A lone tryptophan, on a helix near the target's C-terminus, distinguishes the site addressed here. The target is a hydrogenase maturation protease from Betaproteobacteria, and the tryptophan lies in a largely nonpolar patch with charged residues at its edges. The binder is a 68-residue miniprotein made of an N-terminal loop and two helices.

Target sequence: MSSKVAPLLVFGWGNPGRGDDALGPLLVEQLAGRAQARRLECLTDFQLQVEHALDLVGRERVLFVDAAIGLQTPFAVSTVVPAPVAGFTTHALAPEALLQVYRDLERAEPPPCTLLAIRAQRFELGEAPGEQALTDLALALAWAMEWARLPEEIPA

Starting binder: SPFPLGLDLGEPYSDEELRRFLKFAREELEERLEELEEKGSEEAREQAEKVREMLEEIEEELEELDAQ

The two are predicted to dock like this:
């Protein structure tokens, strides 16, 4: 039994109760409301989990979204490639490690994956995101909206 | 490579892709500016000035793209 999945997956993670750590889930939530694409699936979690490798199966492309400390620009975009899970601990799983899990389980190369990292500064429990973070989010959302376009789905 | 708003996307974009991104960015930043102006805090005012500058950069880039 094989079911068709949405060709695009957006996966944002972070703790929404910790200031700028909400940026990943917030971007995904806003994109889902704006993109209106039936060809887009949106997932969020507090952090990446090993089982999320299965969510990559059957996708044409995948976007990972999280908050990142140390960025000098509003956001950064990079290609994610599989990397070994050497020295893995109880800390959060990186998207590169998740792709390595996919490769090991599926015995195949993962679909093209992109990381959208949004500039973040504050992670205090109970804080809302800062105003700069929300501005950076607006720019990242515009980029994600362009990423989410599907040429074969001729829109009206 | 240089990109409006100081962004580094790590790969070339077609002029059409860049134009669509810039139009989305203009819309989102215009909404953001309205939110900031309603808040009135010092942090919001500082961000509003930055957003106005970003909107100017976007308009300049869109004009350059349209001139081609």
């Amino acid at each position: 039994m094989s079911s068709k999945v949405a060709p695009l997956l957006v996966f944002g993670w972070g703790n929404p109760g910790r200031g700028d750590d909400a940026l990943g889930p917030l971007l995904v939530e806003q994109l889902a409301g704006r993109a209106q694409a039936r060809r887009l699936e949106c997932l969020t979690d507090f952090q990446l989990q090993v089982e999320h490798a299965l969510d990559l199966v059957g996708r044409e492309r995948v976007l990972f979204v999280d908050a990142a400390i140390g960025l000098q620009t509003p956001f950064a975009v990079s290609t994610v490639v599989p990397a070994p899970v050497a020295g893995f601990t109880t800390h959060a799983l990186a998207p590169e490690a998740l792709l390595q899990v996919y490769r090991d389980l599926e015995r195949a190369e993962p679909p093209p994956c992109t990381l959208l990292a949004i500039r973040a500064q504050r992670f205090e429990l109970g804080e809302a995101p800062g105003e700069q973070a929300l501005t950076d989010l607006a720019l990242a959302l515009a980029w994600a909206m362009e990423w989410a376009r599907l040429p074969e789905e001729i829109p009206a | 490579s240089p990109f409006p708003l100081g962004l580094d996307l790590g790969e070339p974009y077609s002029d059409e892709e860049l134009r669509r991104f810039l139009k989305f960015a203009r819309e989102e930043l215009e909404e953001r500016l309205e939110e900031l102006e309603e808040k009135g805090s010092e942090e919001a005012r500082e961000q509003a000035e930055k957003v106005r500058e970003m909107l100017e950069e976007i308009e300049e880039e869109l004009e350059e793209l349209d001139a081609q």

All structures and binding effects described here are model predictions, and experiments might show something different. Each mutant carries one or more swaps in the binder and is compared with the running best, initially the starting design.

## Mutant 1: L7M

Leu7, in the binder's loop, rests against target Pro74 and Phe75. With methionine there, the design scores far below the running best. No reliable binding arrangement is predicted, which suggests that this spot suits branched leucine better than a longer, more flexible chain.

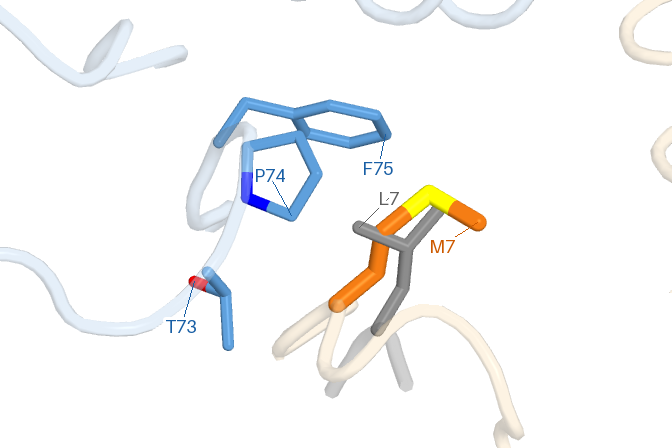
L7M beside target Thr73, Pro74 and Phe75, with the old side chain in gray, the new one in orange and target residues in blue. Each close-up shows one of several predicted models, with close polar atoms joined by dashes; only those that persist from model to model count as bonds in the text.

## Mutant 2: L7Q

Glutamine now replaces the same leucine next to target Pro74 and Phe75. This mutant also scores far below the running best and cannot be placed with confidence. A polar amide is probably a poor partner for the two rings, although methionine shows that nonpolar character alone is not enough.

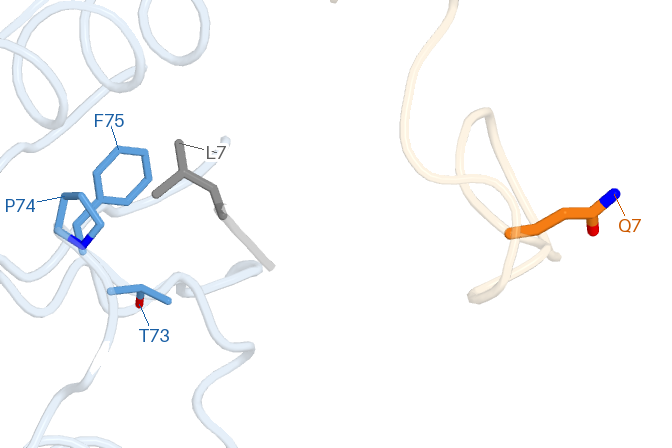
L7Q laid onto the earlier design's pose, near target Thr73, Pro74 and Phe75.

## Mutant 3: L29I+Q47N

Leu29, in the binder's first helix, touches target Leu139. Gln47, in the second, lies against target Glu131 and Gln132 and hydrogen-bonds to Thr135. The pair of swaps scores far below the running best, leaving the binder's position uncertain. Asparagine may be too short for the hydrogen bond, or isoleucine may fit the helix poorly, but the effects cannot be separated.

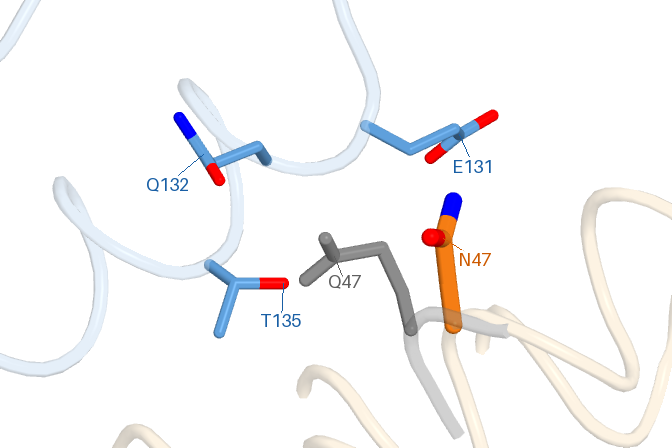
Q47N superimposed on the earlier pose, with target Glu131, Gln132 and Thr135.

## Mutant 4: L9Q

Binder Leu9 reaches from the loop to target Phe75 and Trp143. Glutamine in its place scores far below the running best. No well-defined complex emerges, plausibly because these aromatic rings favor a nonpolar neighbor over an amide that must shed water to meet them.

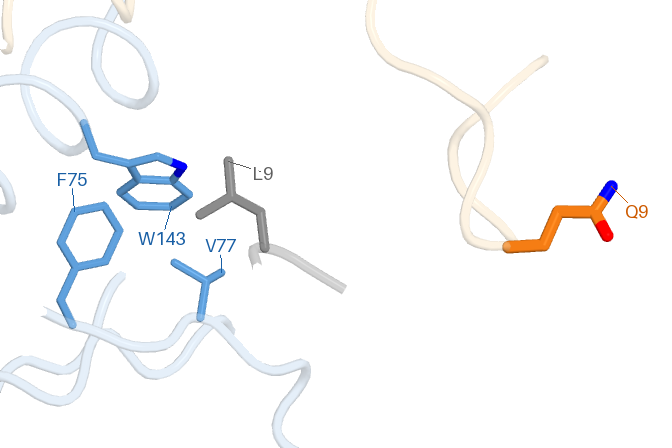
L9Q laid onto the earlier pose, beside target Phe75, Val77 and Trp143.

## Mutant 5: A44V

Ala44, in the binder's second helix, only grazes target Glu131. The valine mutant scores far above the running best and takes its place. Val44 sits against Glu131, while binder Leu36 loses contact with that residue and binder Glu43 loses a hydrogen bond to its backbone. The added methyl groups may cover the glutamate's carbon chain better, though so modest a change does not fully explain the gain.

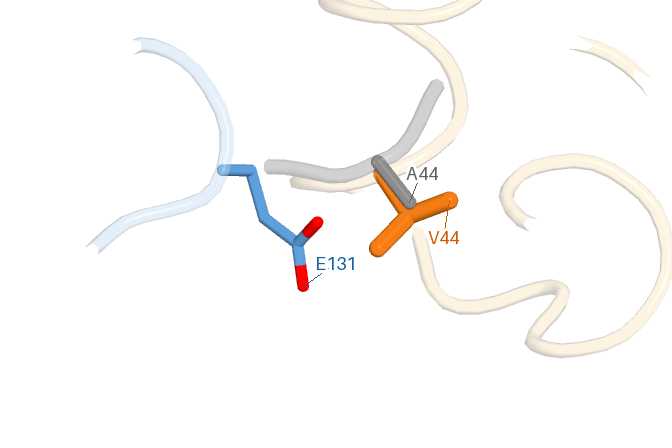
A44V next to target Glu131.

## Mutant 6: Y13F+F24T

Binder Tyr13, in the loop, hydrogen-bonds to target Trp143, and binder Phe24, in the first helix, covers target Ala142, Met145 and Glu146. Together the swaps score far below the running best. The binder docks differently: Phe13 meets target Gln30, Leu137 and Ala138, with backbone hydrogen bonds to Gln30 and Arg34, while Thr24 touches target Thr135. Losing a hydroxyl and a large ring at once may undermine the original arrangement.

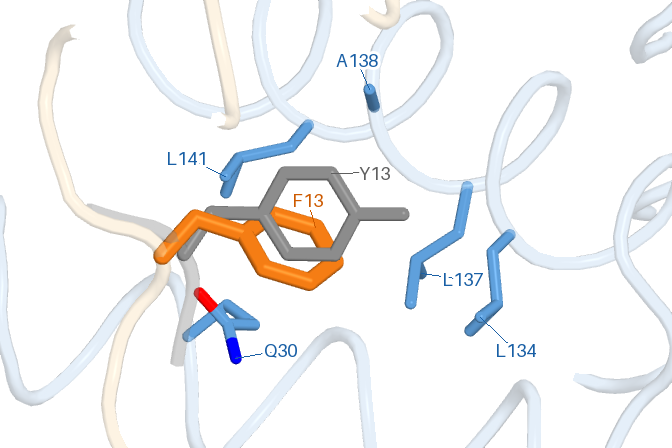
Y13F near target Gln30, Leu137 and Ala138, with the old binder laid onto the new pose.

## Mutant 7: R32V

Arg32, in the binder's first helix, forms a salt bridge with target Glu131, hydrogen-bonds to that residue's backbone and to Thr135, and lies along Leu134 and Thr135. Valine here scores far below the running best. It makes no lasting contact with the target, and binder Arg20 and Gln47 also lose some packing. A short nonpolar side chain presumably cannot replace arginine's reach, charge and hydrogen bonding.

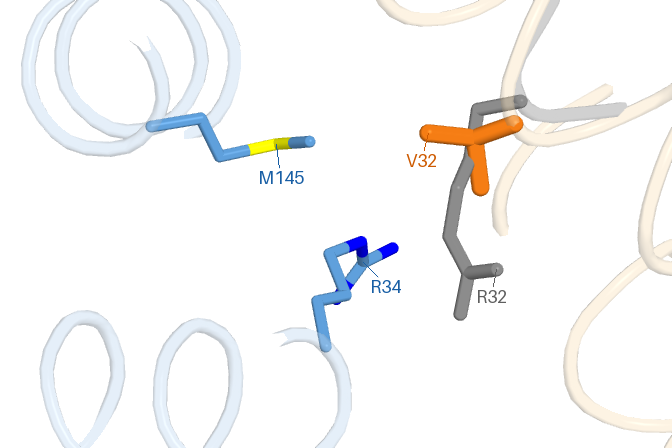
R32V with target Arg34 and Met145, the old binder being laid onto the new pose.

## Mutant 8: R32K

Lysine replaces the arginine that engages target Glu131, Leu134 and Thr135. The mutant scores far below the running best, with no dependable placement on the target. Positive charge alone thus appears insufficient. Arginine's flat guanidinium group can donate hydrogen bonds across a wider span than lysine's single amine, which may be what this site needs.

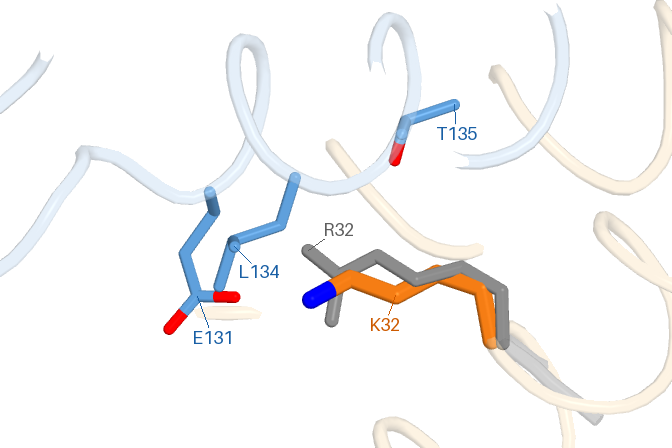
R32K superimposed on the earlier pose, with target Glu131, Leu134 and Thr135.

## Mutant 9: Y13W+E28D

These swaps alter binder Tyr13, the hydrogen-bond partner of target Trp143, and Glu28 of the first helix, which forms a salt bridge with target Arg34 and touches Ala138 and Leu141. The result scores far below the running best, and its docking is unresolved. Aspartate may fall short of Arg34, or the bulky tryptophan may crowd the loop; neither is tested alone.

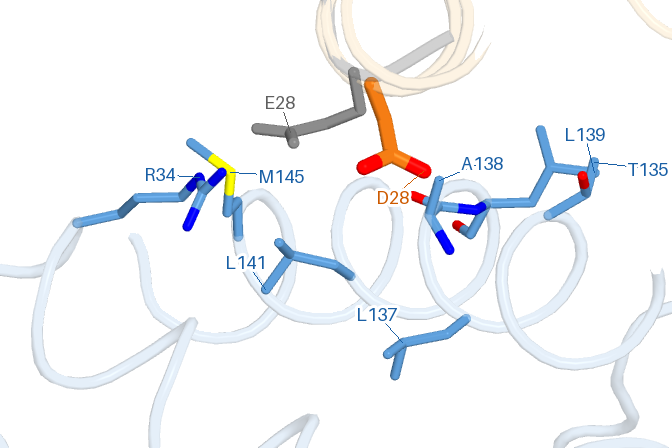
E28D laid onto the earlier pose, among target residues including Arg34, Ala138 and Leu141.

## Mutant 10: L5F+R32N

In the running best, loop residue Leu5 just brushes target Leu139, while Arg32 holds its network around target Glu131 and Thr135. Swapping both gives a design that scores far below it, with no convincing complex. Given the valine and lysine results, the loss of arginine is the likelier cause, and little can be inferred about Phe5.

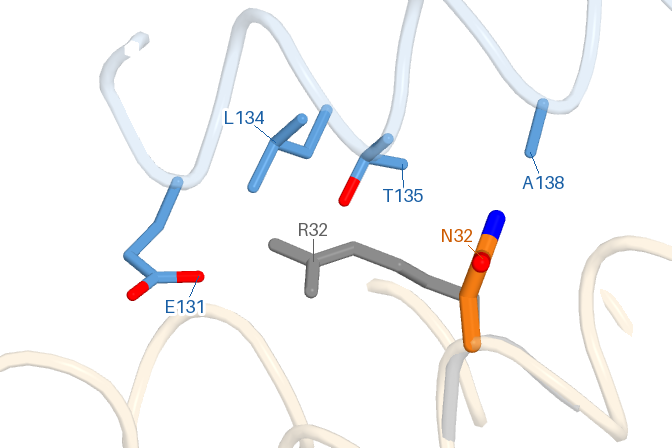
R32N laid onto the earlier pose, beside target Glu131, Leu134, Thr135 and Ala138.

## Mutant 11: L5F+F21I

The same swap at Leu5, on the fringe of target Leu139, now accompanies one at Phe21, a first-helix residue touching target Phe75, Ala142 and Trp143. This mutant scores above the running best, and both swaps are carried forward with Val44.

Phe5 spans target Pro74 and Leu139, while Ile21 keeps target Ala142 and Trp143 and trades Phe75 for Glu146. Nearby packing shifts too: binder Leu9 gains contact with target Trp143, and binder Phe24 exchanges target Glu146 for Arg34. The larger ring may fill space beside the loop, and the smaller isoleucine may let the helix settle, but the credit belongs to the pair.

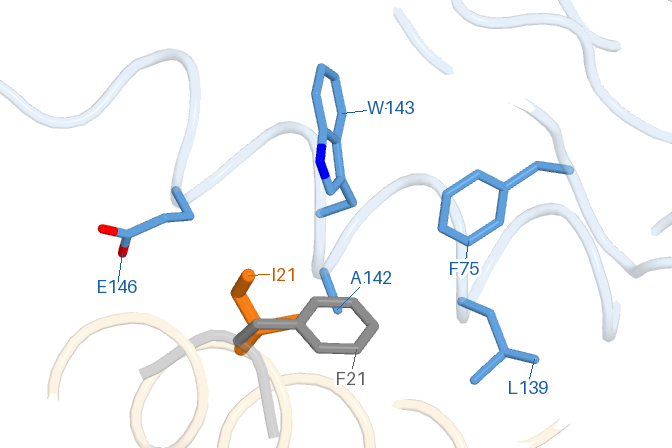
F21I among target Phe75, Leu139, Ala142, Trp143 and Glu146.

## Mutant 12: Y13K

Lysine replaces binder Tyr13, whose contact is the hydrogen bond to target Trp143. The mutant scores about level with the running best and is not kept. Lys13 hardly reaches Trp143, but the backbone of binder Leu9 now hydrogen-bonds to that tryptophan, which may compensate.

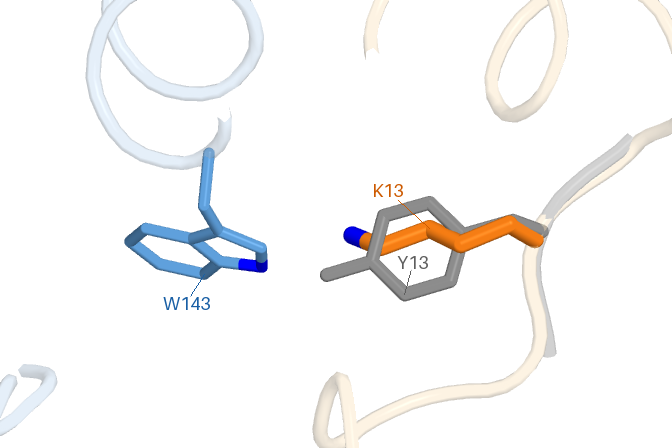
Y13K beside target Trp143.

## Mutant 13: P4L+V44A

Binder Pro4, in the loop, has no persistent target contact, and Val44 leans on target Glu131. With both swapped, the design scores about the same as the running best, which stays unchanged. Leu4 finds no steady partner and Ala44 only skims Glu131, while binder Glu43 regains its hydrogen bond to that residue's backbone. Valine may matter less once Phe5 and Ile21 are present, or Leu4 may offset its loss; the contacts do not settle this.

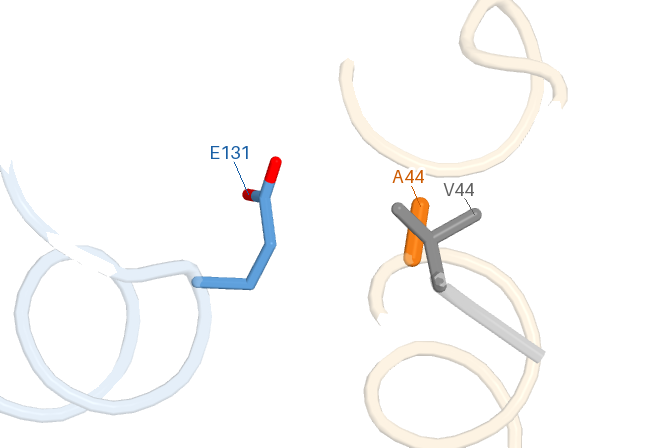
V44A next to target Glu131.

## Mutant 14: D66A

Asp66, near the end of the binder's second helix, makes no sustained contact with the target. Alanine scores on a par with the running best and is not adopted. It makes no such contact either, as expected for a position outside the interface.

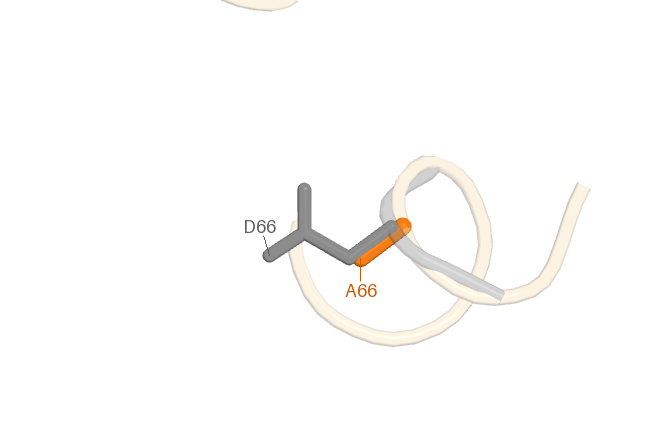
D66A, with no target residue close enough to be drawn.

## Mutant 15: I21Q

Binder Ile21 sits against target Ala142, Trp143 and Glu146. The glutamine mutant scores below the running best. Gln21 retains only the Glu146 contact, and binder Phe24 loses touch with target Arg34 and Leu141. Since phenylalanine and isoleucine both reach Ala142 and Trp143, that surface probably prefers a nonpolar partner.

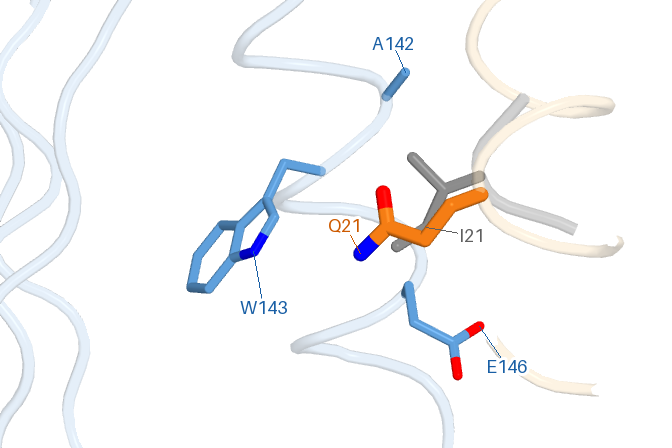
I21Q with target Ala142, Trp143 and Glu146.

## Mutant 16: F24V+K39R

In the binder's first helix, Phe24 now covers target Arg34, Leu141, Ala142 and Met145, and Lys39 forms a salt bridge with target Glu131. The double mutant scores roughly even with the running best, and neither swap is retained. Val24 touches only Ala142, and Arg39 preserves the salt bridge. New contacts from binder Leu9 to target Val77 and from binder Glu28 to target Leu141 may make up for the missing ring.

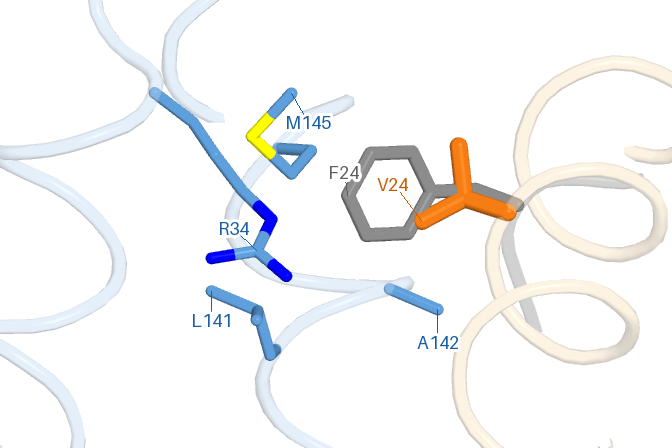
F24V near target Arg34, Leu141, Ala142 and Met145.

## Mutant 17: L9M

Methionine takes the place of binder Leu9 against target Phe75 and Trp143. It scores about level with the running best, so leucine stays. Met9 keeps both contacts, and binder Asp8 gains a backbone-to-backbone hydrogen bond with target Val77. Set beside L9Q, this suggests that nonpolar character matters more here than exact shape.

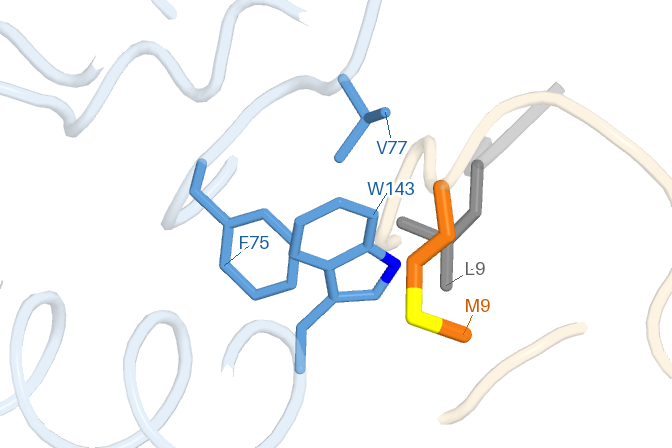
L9M beside target Phe75, Val77 and Trp143.

## Mutant 18: I21G+Q47N

Binder Ile21 contacts target Ala142, Trp143 and Glu146, while binder Gln47 meets target Glu131 and Gln132 and hydrogen-bonds to Thr135. The combination scores far below the running best and yields no trustworthy docking. Glycine removes a nonpolar side chain and tends to destabilize helices, and asparagine shortens a hydrogen-bonding arm. Either could be responsible, as Q47N is never tested alone.

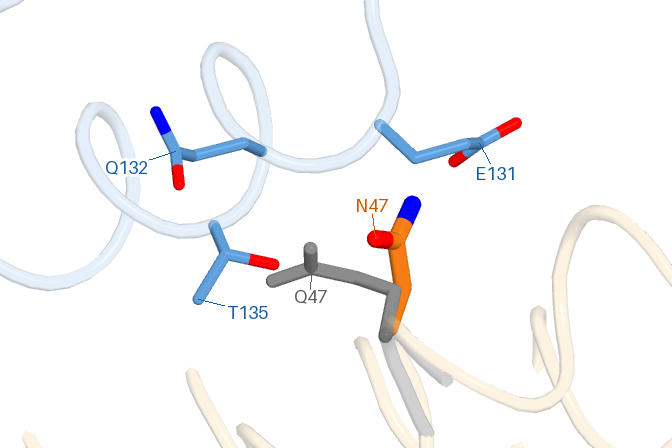
Q47N laid onto the earlier pose, near target Glu131, Gln132 and Thr135.

## The resulting design

The best design overall is mutant 11, which carries L5F+F21I+A44V and scores far above the starting binder, with a confidently predicted interface.

Final binder: SPFPFGLDLGEPYSDEELRRILKFAREELEERLEELEEKGSEEVREQAEKVREMLEEIEEELEELDAQ

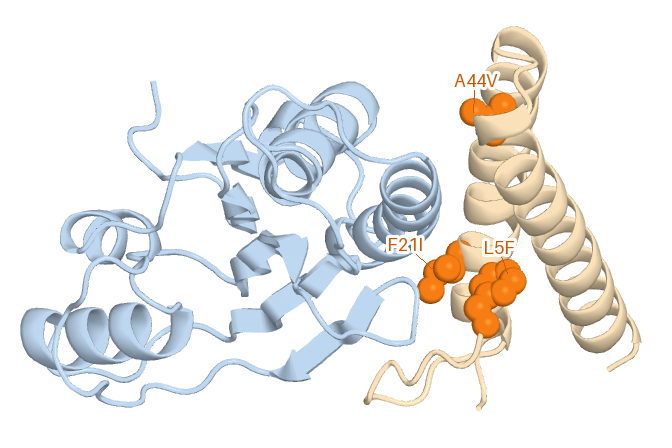
The final complex, with the target in pale blue, the binder in pale orange and side chains that differ from the start as orange spheres.

## What the target wants from a binder

The predictions favor nonpolar cover for the target patch formed by Pro74, Phe75, Leu139, Ala142 and Trp143. On the binder, this means leucine at position 7, leucine or methionine at 9, and Phe5 together with Ile21. Binder Phe24, Leu29 and Met54 extend the cover along the target helix, although valine is tolerated at 24 alongside K39R.

Around target Glu131 and Thr135, the predictions favor arginine at binder position 32, where even lysine is no substitute. The best design supports it with Gln47, a positive residue at 39 and Val44, whose benefit seems to depend on the rest of the sequence. Binder Glu28 and Arg20 add salt bridges to target Arg34 and Glu146, respectively, though their separate worth is untested. Binder positions 13 and 66 accept lysine and alanine, respectively, with little effect.

For predicted binding, the swaps to avoid are glutamine at binder positions 7, 9 or 21, methionine at 7, and replacement of Arg32. Shortening Glu28 or Gln47 also warrants caution, as do L29I, F24T, I21G and other aromatic residues at 13, but that evidence comes only from paired swaps.